Researcher: The target is a LuxR family transcriptional regulator, with this sequence: MSPRQAECLFWVQQGKSSRDIGTILGVSHRIIERHVFRACAKLGVRTRLQAVLRARSLGLIADPPGRNGTGRVS

The starting binder is an antibody Fv: VH: QVKLQQSGAEFVKAGASVKLSCKTSGYSLTDIFYHWVKQSPGQGLEWIGEIYLDDGETNYNQKFKGKATLTVDKSSSTAYMHLNSLTSEDSAVYYCTSESSNYESWGQGTTVTVSS VL: DIELTQSPLSLPVSLGDQASISCTSSQSLTSVDGRTYLHWYLQKPGQSPKLLIYTATNRESGVPDRFSGSGSGTDFTLKISRVEAADLGIYFCSQDLGGRLTFGGGTKLEIK

Co-folded model of the target and the binder:
């Protein structure tokens, strides 16, 4: 998984839309959607949520910040 | 403004190979997807595949796997498409397009004519 | 693959007429984020395709307001309220849902 794909999934797990991520990263939302699609394909899943869950279980993306201050899943 | 300059027309014999190029000018970004599109006689458009400039990662239309190979040269912001084992069915205009930030650009097209 | 079917294949008009072009998708083009990934292009003779409408209804910068896109799900329409000579050419719908591009077969807008 590329660094850009991981970066997109990091923001997806925080509930950011492709348009939001595009604003954060300074690229179009169409580019973000292509990165998410390619990440899904690489991880062997069909949805962006599944991609986030698979990437976290494999240690490819960090836990979201600010949750209980410890990174615990609630 | 992002502009795409494609290589010149190709006139080749069946069985040969060609390598088409698509150079980005005006601005050098690495967060660019290049797409290649075939326009057949009778004006149908077929997507061949895409390639990400930064890491060279590709995604192909299954129909074109084995026929087309996409590569990039990041230092010159140039995309390439290699077409192998040419037949008359490969005679077409081939477009490159790019998408970066909020811009979409199309090259002028490259005509490939395959003679038997 | 998602198939796009355009109709008509040829649309003869007089200048000043209204024109309407249909595009039908084999699958819904609306993503879970609510966006519709259907786009319209015009290819004038001897030119590359140029984007007119993105996401079904949004005009690209510099496209006159006599062009309008409508539809959702699987059925889409491009309308031209007053055809000008500059509008003649071949119109394509396209989709890029999931990062794979497909195109309609094209509609040639031409003078009667």
């Amino acid at each position: 998984m590329s660094p850009r794909q991981a970066e997109c999934l990091f923001w997806v797990q925080q509930g950011k839309s492709s348009r939001d991520i595009g604003t954060i990263l300074g690229v179009s939302h169409r580019i973000i959607e292509r990165h998410v699609f390619r990440a899904c394909a690489k991880l062997g899943v069909r949805t962006r949520l599944q991609a986030v869950l698979r990437a976290r279980s494999l240690g490819l993306i960090a836990d979201p910040p600010g949750r209980n201050g410890t990174g615990r899943v609630s | 403004q992002v502009k795409l300059q494609q290589s010149g027309a190709e006139f080749v014999k069946a069985g040969a190979s060609v390598k088409l190029s698509c150079k980005t000018s005006g601005y050098s970004l690495t967060d660019i997807f290049y797409h290649w599109v075939k326009q057949s006689p009778g004006q149908g458009l077929e997507w061949i595949g895409e390639i990400y400039l930064d890491d060279g990662e590709t995604n192909y239309n299954q129909k074109f796997k084995g026929k087309a190979t996409l590569t990039v040269d990041k230092s010159s912001s140039t995309a390439y498409m290699h077409l192998n084992s040419l037949t008359s069915e490969d005679s077409a205009v081939y477009y490159c397009t790019s998408e970066s930030s909020n811009y979409e650009s199309w090259g002028q097209g490259t005509t490939v004519t395959v003679s038997s | 693959d998602i198939e796009l079917t355009q109709s008509p294949l040829s649309l003869p008009v007089s200048l000043g007429d209204q024109a309407s072009i249909s595009c039908t998708s084999s699958q819904s083009l609306t993503s879970v984020d609510g966006r519709t990934y259907l786009h319209w292009y015009l290819q004038k003779p001897g030119q590359s395709p140029k984007l007119l409408i993105y996401t079904a209804t949004n005009r690209e910068s510099g496209v006159p307001d006599r062009f309008s896109g409508s539809g959702s799900g699987t059925d889409f329409t491009l309308k031209i309220s007053r055809v000008e000579a500059a509008d003649l050419g071949i119109y394509f719908c396209s989709q890029d849902l999931g990062g794979r591009l497909t195109f309609g077969g094209g509609t040639k807008l031409e003078i009667k």

What does the site look like?

Modeller: All structures and outcomes here are predicted by a model, not measured. The site is mostly helical and rich in basic residues. Numbering each chain sequentially, heavy-chain Asp31 pairs with target Arg4, heavy-chain Glu57 with target Arg38 and Lys42, and acids from both chains surround target Arg30 and Arg34. Heavy-chain Phe33 nestles among target Ile31, Arg34, His35 and Arg38. This design is our first reference.

Researcher: Which better describes heavy-chain F33N/N102E with light-chain L101T: a stronger binder than the reference, or a weaker one?

Modeller: A weaker one, by prediction. The variant has no reliable pose, so its contacts are unknown. Heavy-chain Asn102 and light-chain Leu101 only graze the target, which makes losing the Phe33 ring the likeliest cause, though the swaps are not separated.

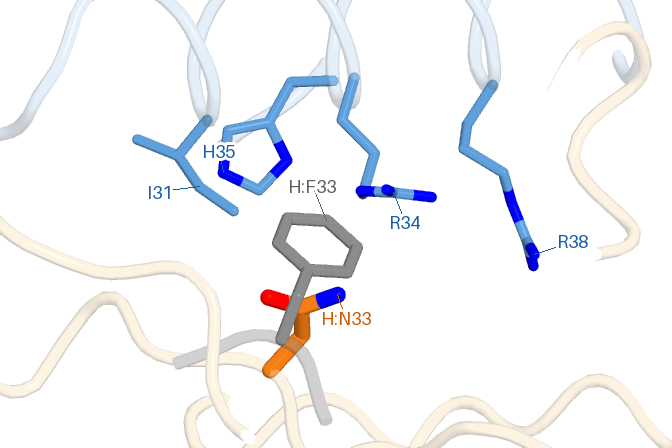
Heavy-chain F33N, with the old side chain gray, the new one orange, and target Ile31, Arg34, His35 and Arg38 blue. Dashes in these pictures mark polar contacts in a single prediction; the description keeps to bonds found in a majority of the models.

Researcher: How does heavy-chain F33S/E50D/N59S look for binding?

Modeller: Poor; predicted binding deteriorates, and the placement is uncertain. The ring goes again, and the shorter aspartate may not preserve heavy-chain Glu50's salt bridge to target Arg34. Heavy-chain Asn59, which only brushes target Phe37, has less to lose.

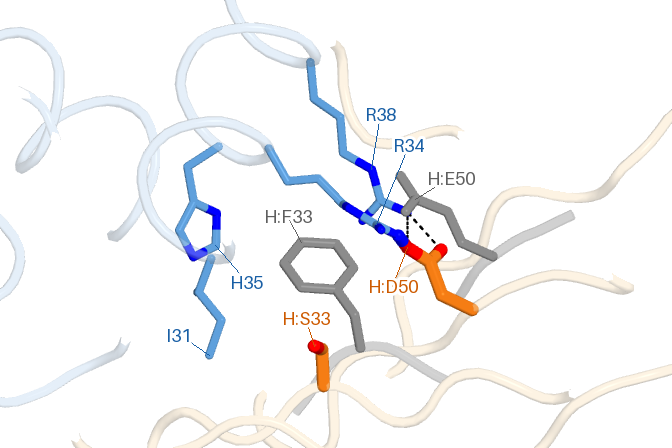
Heavy-chain F33S/E50D beside target Ile31, Arg34, His35 and Arg38.

Researcher: Is heavy-chain D31W/Y52H a gain or a loss, in your view?

Modeller: Seemingly a loss, as modelled. In the reference, heavy-chain Asp31 bridges to target Arg4 and hydrogen-bonds to target His35, against which heavy-chain Tyr52 rests. Tryptophan cannot supply that negative charge, but without a dependable pose this explanation is an inference.

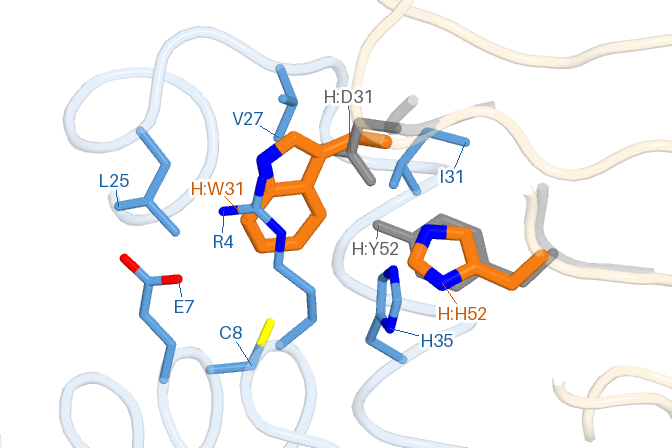
Heavy-chain D31W/Y52H near target Arg4, Val27 and His35.

Researcher: Would light-chain D33Y make the binder better?

Modeller: Probably not; the prediction looks worse. Light-chain Asp33 lies near target Glu33, so removing a like charge might seem helpful. Yet the tyrosine variant cannot be placed with confidence, and the contacts do not explain why.

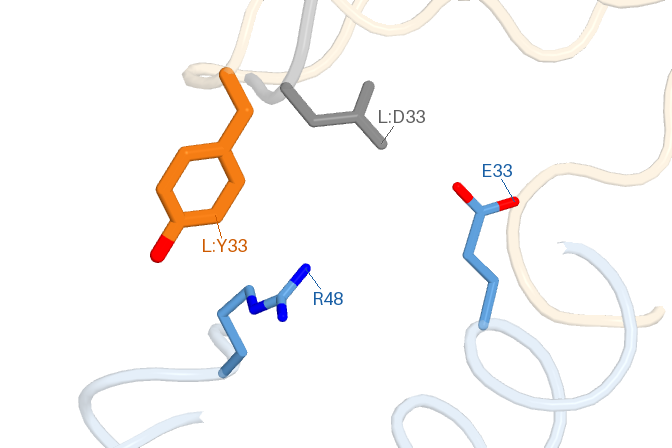
Light-chain D33Y with target Glu33 and Arg48.

Researcher: If heavy-chain E99L and light-chain G99L were made together, would the binder lose grip?

Modeller: No, its predicted grip would tighten, and this becomes the reference. In CDR-H3, the leucine gives up salt bridges to target Arg30 and Arg34 but still touches target Ile31. In CDR-L3, where glycine made little contact, the leucine covers target Phe37, Arg38 and Ala41, while light-chain Leu97 also meets Phe37. Target Arg34 loses its bonds to heavy-chain His35 and light-chain Asp96 but gains backbone hydrogen bonds with light-chain Gly98 and Leu99. The new contacts plausibly outweigh the lost ones, though neither swap can take sole credit.

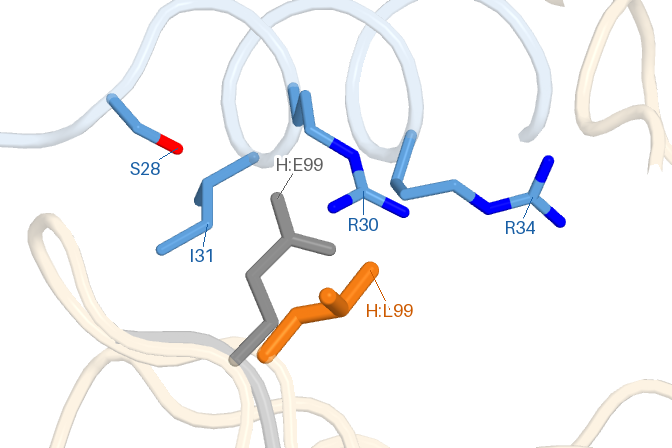
Heavy-chain E99L among target Ser28, Arg30, Ile31 and Arg34.

Researcher: Is heavy-chain Y52Q stronger or weaker than this reference?

Modeller: Weaker, the model predicts, with no trustworthy pose. This CDR-H2 tyrosine lies against target His35, and a flexible, polar glutamine probably replaces its flat ring poorly.

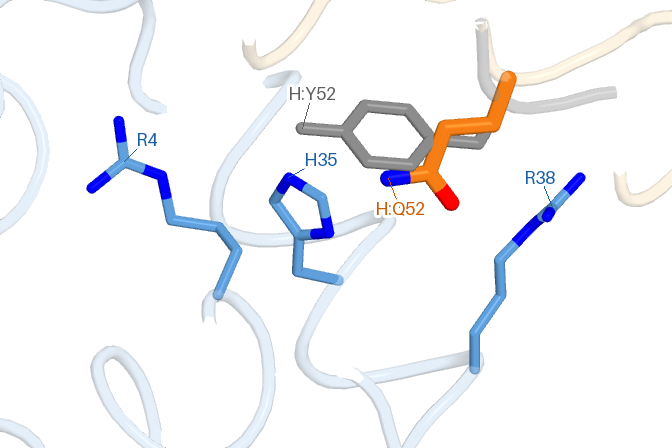
Heavy-chain Y52Q beside target Arg4, His35 and Arg38.

Researcher: How does heavy-chain T58S/S100T look?

Modeller: Unremarkable, with computed binding about unchanged, so the reference stays. Position 58 skims target Arg38 either way, and position 100 adds only a faint touch of target Ser28 to that of Ile31. Exchanging small hydroxyl side chains at these margins seems to matter little.

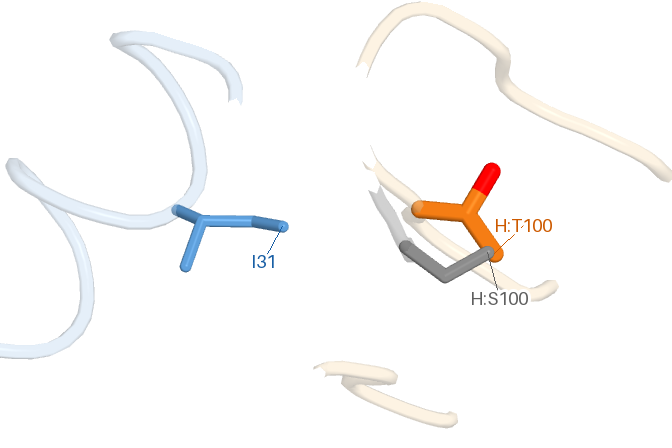
Heavy-chain S100T next to target Ile31.

Researcher: Is light-chain L97F a gain or a loss for binding?

Modeller: Seemingly a gain in the prediction, and it is carried forward. Both side chains lean on target Phe37, but the broader aromatic face probably fits that ring better. Because this step holds a single swap, the credit is clear.

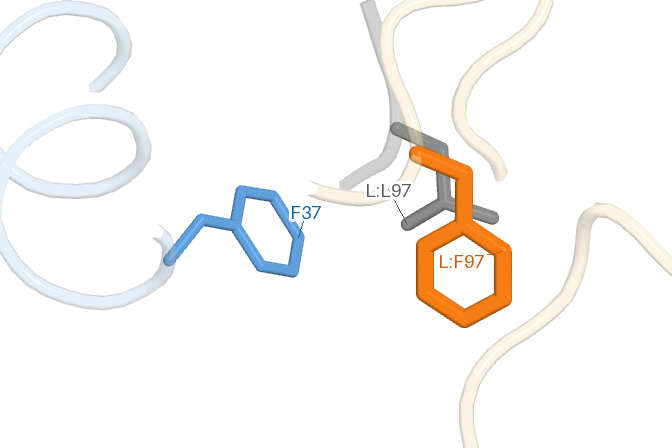
Light-chain L97F against target Phe37.

Researcher: Would heavy-chain D31Y/Y52Q make the binder better?

Modeller: Probably not; it is modelled as worse. Heavy-chain Tyr31 contacts target Arg4, Leu25 and Val27 and hydrogen-bonds to target Glu7, but the Arg4 salt bridge is gone. Heavy-chain Gln52 still meets target His35, while heavy-chain Phe33 loses target Ile31. Y52Q is already unfavorable alone, so I cannot assign the loss to position 31.

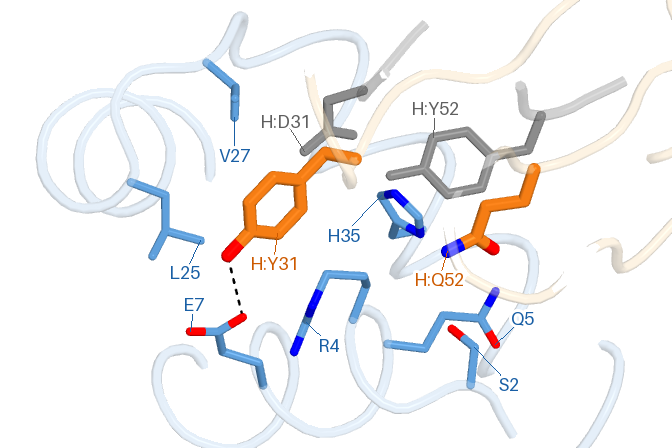
Heavy-chain D31Y/Y52Q with target Arg4, Glu7, Leu25, Val27 and His35.

Researcher: Would a heavy-chain E57R/L99G variant lose grip on the target?

Modeller: Yes, its predicted grip would loosen greatly, and no convincing pose emerges. Arginine puts a positive charge where glutamate pairs with target Arg38 and Lys42, probably turning attraction into repulsion. Heavy-chain Leu99 only grazes target Arg30 in this reference, although glycine could also make its loop more mobile.

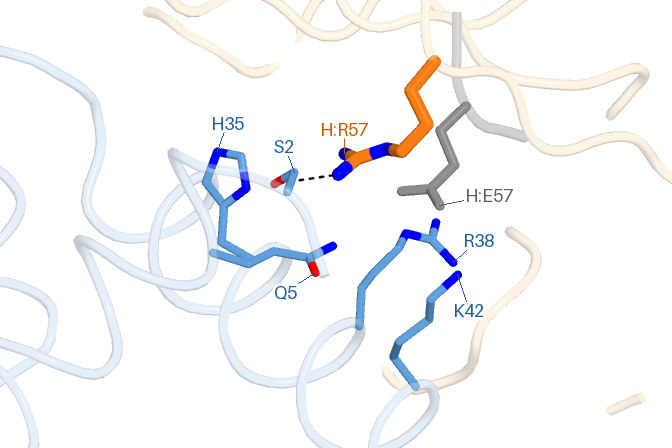
Heavy-chain E57R near target Gln5, Arg38 and Lys42.

Researcher: Which describes light-chain L29F: a stronger binder or a weaker one?

Modeller: A far weaker one, as computed. Neither side chain keeps steady contact with the target. Nearby, however, light-chain Arg35 and Tyr37 lose their bonds to target Glu33, and light-chain Asp33 comes close to that acid. The bulkier ring may reshape CDR-L1 from within.

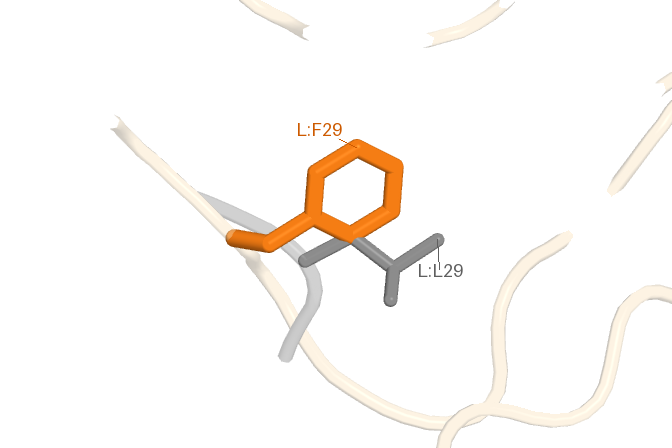
Light-chain L29F, with no target residue close enough to draw.

Researcher: How does heavy-chain S101G/N102K with light-chain T57S look for binding?

Modeller: Promising: predicted binding improves, and all three swaps join the reference. Heavy-chain Ser101 already has a hydrogen bond involving backbone with target Ser28; with glycine, it runs backbone to backbone. Light-chain Tyr54 also gains contact with target His29. Glycine may let CDR-H3 settle more easily, but its effect is not isolated. Heavy-chain position 102 still just brushes Ser28, and light-chain position 57 has no lasting contact either way.

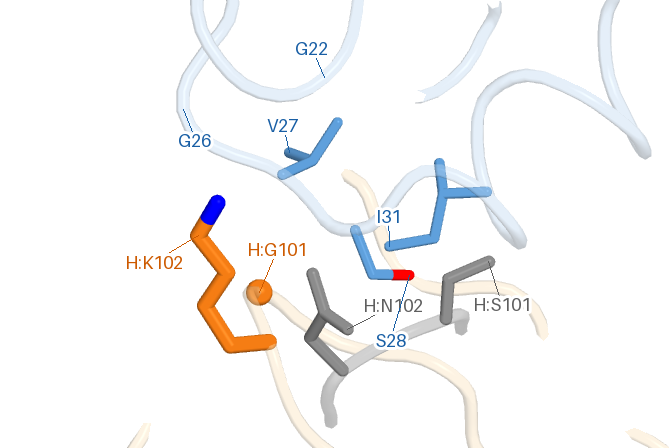
Heavy-chain S101G/N102K near target Val27, Ser28 and Ile31, with the old binder laid onto the new pose.

Researcher: Is heavy-chain D31I with light-chain R35E/L99F a gain or a loss?

Modeller: Seemingly a large predicted loss, with the pose unresolved. Isoleucine cannot form the salt bridge to target Arg4. Light-chain Arg35 pairs with target Glu33, which glutamate would likely repel, even if it suits nearby target Arg48. Phenylalanine may also crowd the leucine's place by target Arg38 and Ala41. Any of these could contribute.

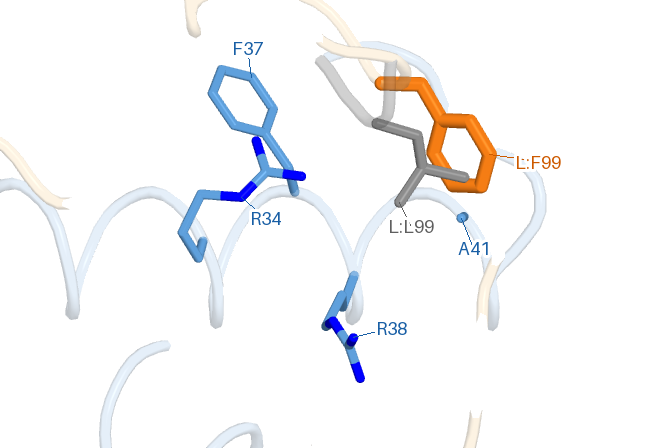
Light-chain L99F laid onto the earlier design's pose, with target Arg34, Phe37, Arg38 and Ala41.

Researcher: Would heavy-chain D31W with light-chain G98K make the binder better?

Modeller: Probably not; the prediction looks far worse. Tryptophan spreads across a patch including target Cys8, Leu25, Val27 and Ile32, but forfeits the salt bridge to target Arg4. Heavy-chain Gly101 also loses its bond to target Ser28. Light-chain Lys98 keeps the backbone bond to target Arg34 while bringing positive charge to a basic surface. Broader contact apparently does not make up for these changes.

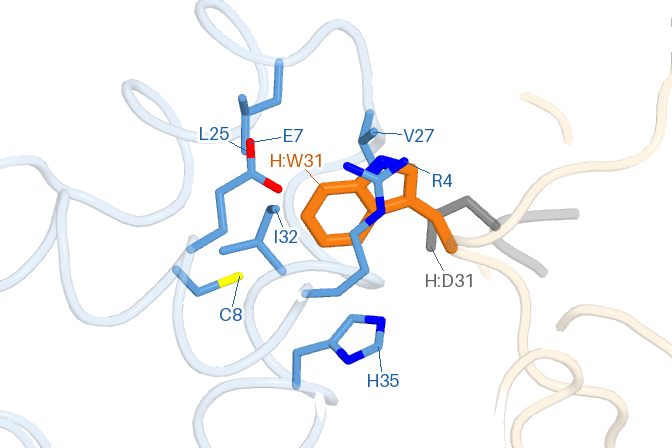
Heavy-chain D31W among target Arg4, Cys8, Leu25, Val27, Ile32 and His35.

Researcher: If heavy-chain E57P/G101L and light-chain F97K were made, would the binder lose grip?

Modeller: Yes, its modelled grip would loosen sharply. Proline drops the salt bridges to target Arg38 and Lys42, and lysine hardly reaches target Phe37; both losses plausibly matter. Heavy-chain Leu101 retains the backbone bond to target Ser28, though light-chain Tyr54 leaves target His29.

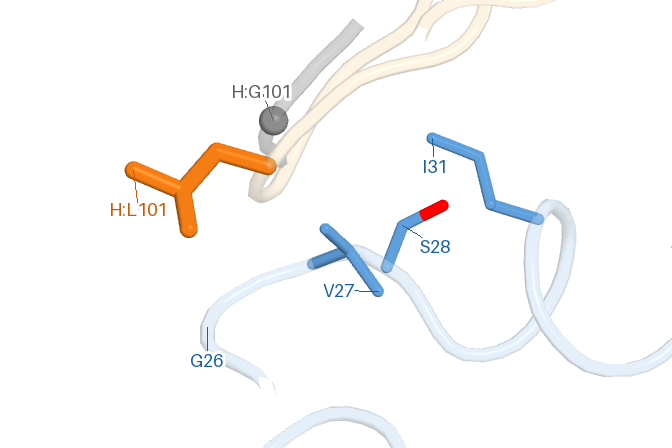
Heavy-chain G101L beside target Gly26, Val27, Ser28 and Ile31.

Researcher: Which design comes out best overall?

Modeller: The one carrying heavy-chain E99L/S101G/N102K and light-chain T57S/L97F/G99L. It is predicted to bind far better than the start, with a confidently modelled interface. Its sequence is: VH: QVKLQQSGAEFVKAGASVKLSCKTSGYSLTDIFYHWVKQSPGQGLEWIGEIYLDDGETNYNQKFKGKATLTVDKSSSTAYMHLNSLTSEDSAVYYCTSLSGKYESWGQGTTVTVSS VL: DIELTQSPLSLPVSLGDQASISCTSSQSLTSVDGRTYLHWYLQKPGQSPKLLIYTASNRESGVPDRFSGSGSGTDFTLKISRVEAADLGIYFCSQDFGLRLTFGGGTKLEIK

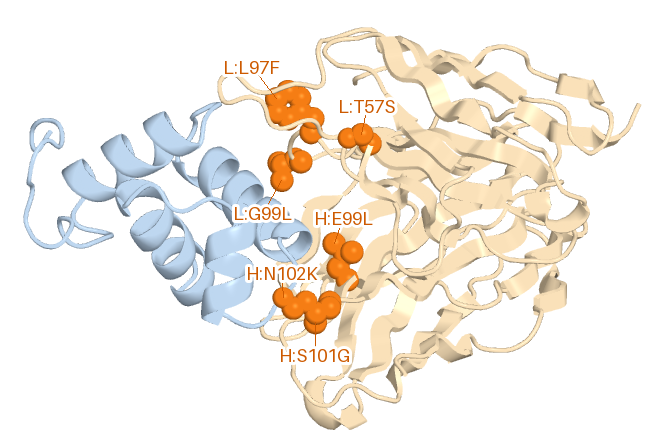
The whole final complex, with the target pale blue, the binder pale orange and side chains that differ from the start as orange spheres.

Researcher: What does this target want from a binder?

Modeller: The predictions favor acids facing its basic residues: heavy-chain Asp31 for target Arg4, heavy-chain Glu50 for target Arg34 and Arg38, heavy-chain Glu57 for target Arg38 and Lys42, and heavy-chain Glu104 and light-chain Asp96 for target Arg30. Target Glu33 instead takes light-chain Arg35 and Tyr37.

They also favor aromatic rings at heavy-chain 33 and 52 around target His35, and at light-chain 97 against target Phe37. Leucine at position 99 of both chains and glycine at heavy-chain 101 fit well, though that evidence, like that for the acids tested, comes from combined swaps.

They discourage adding positive charge opposite the basic helix, trading heavy-chain Asp31 for hydrophobic bulk, and putting aromatic rings at light-chain 29 or 33. Even a residue with no steady target contact can matter to the loop that carries it.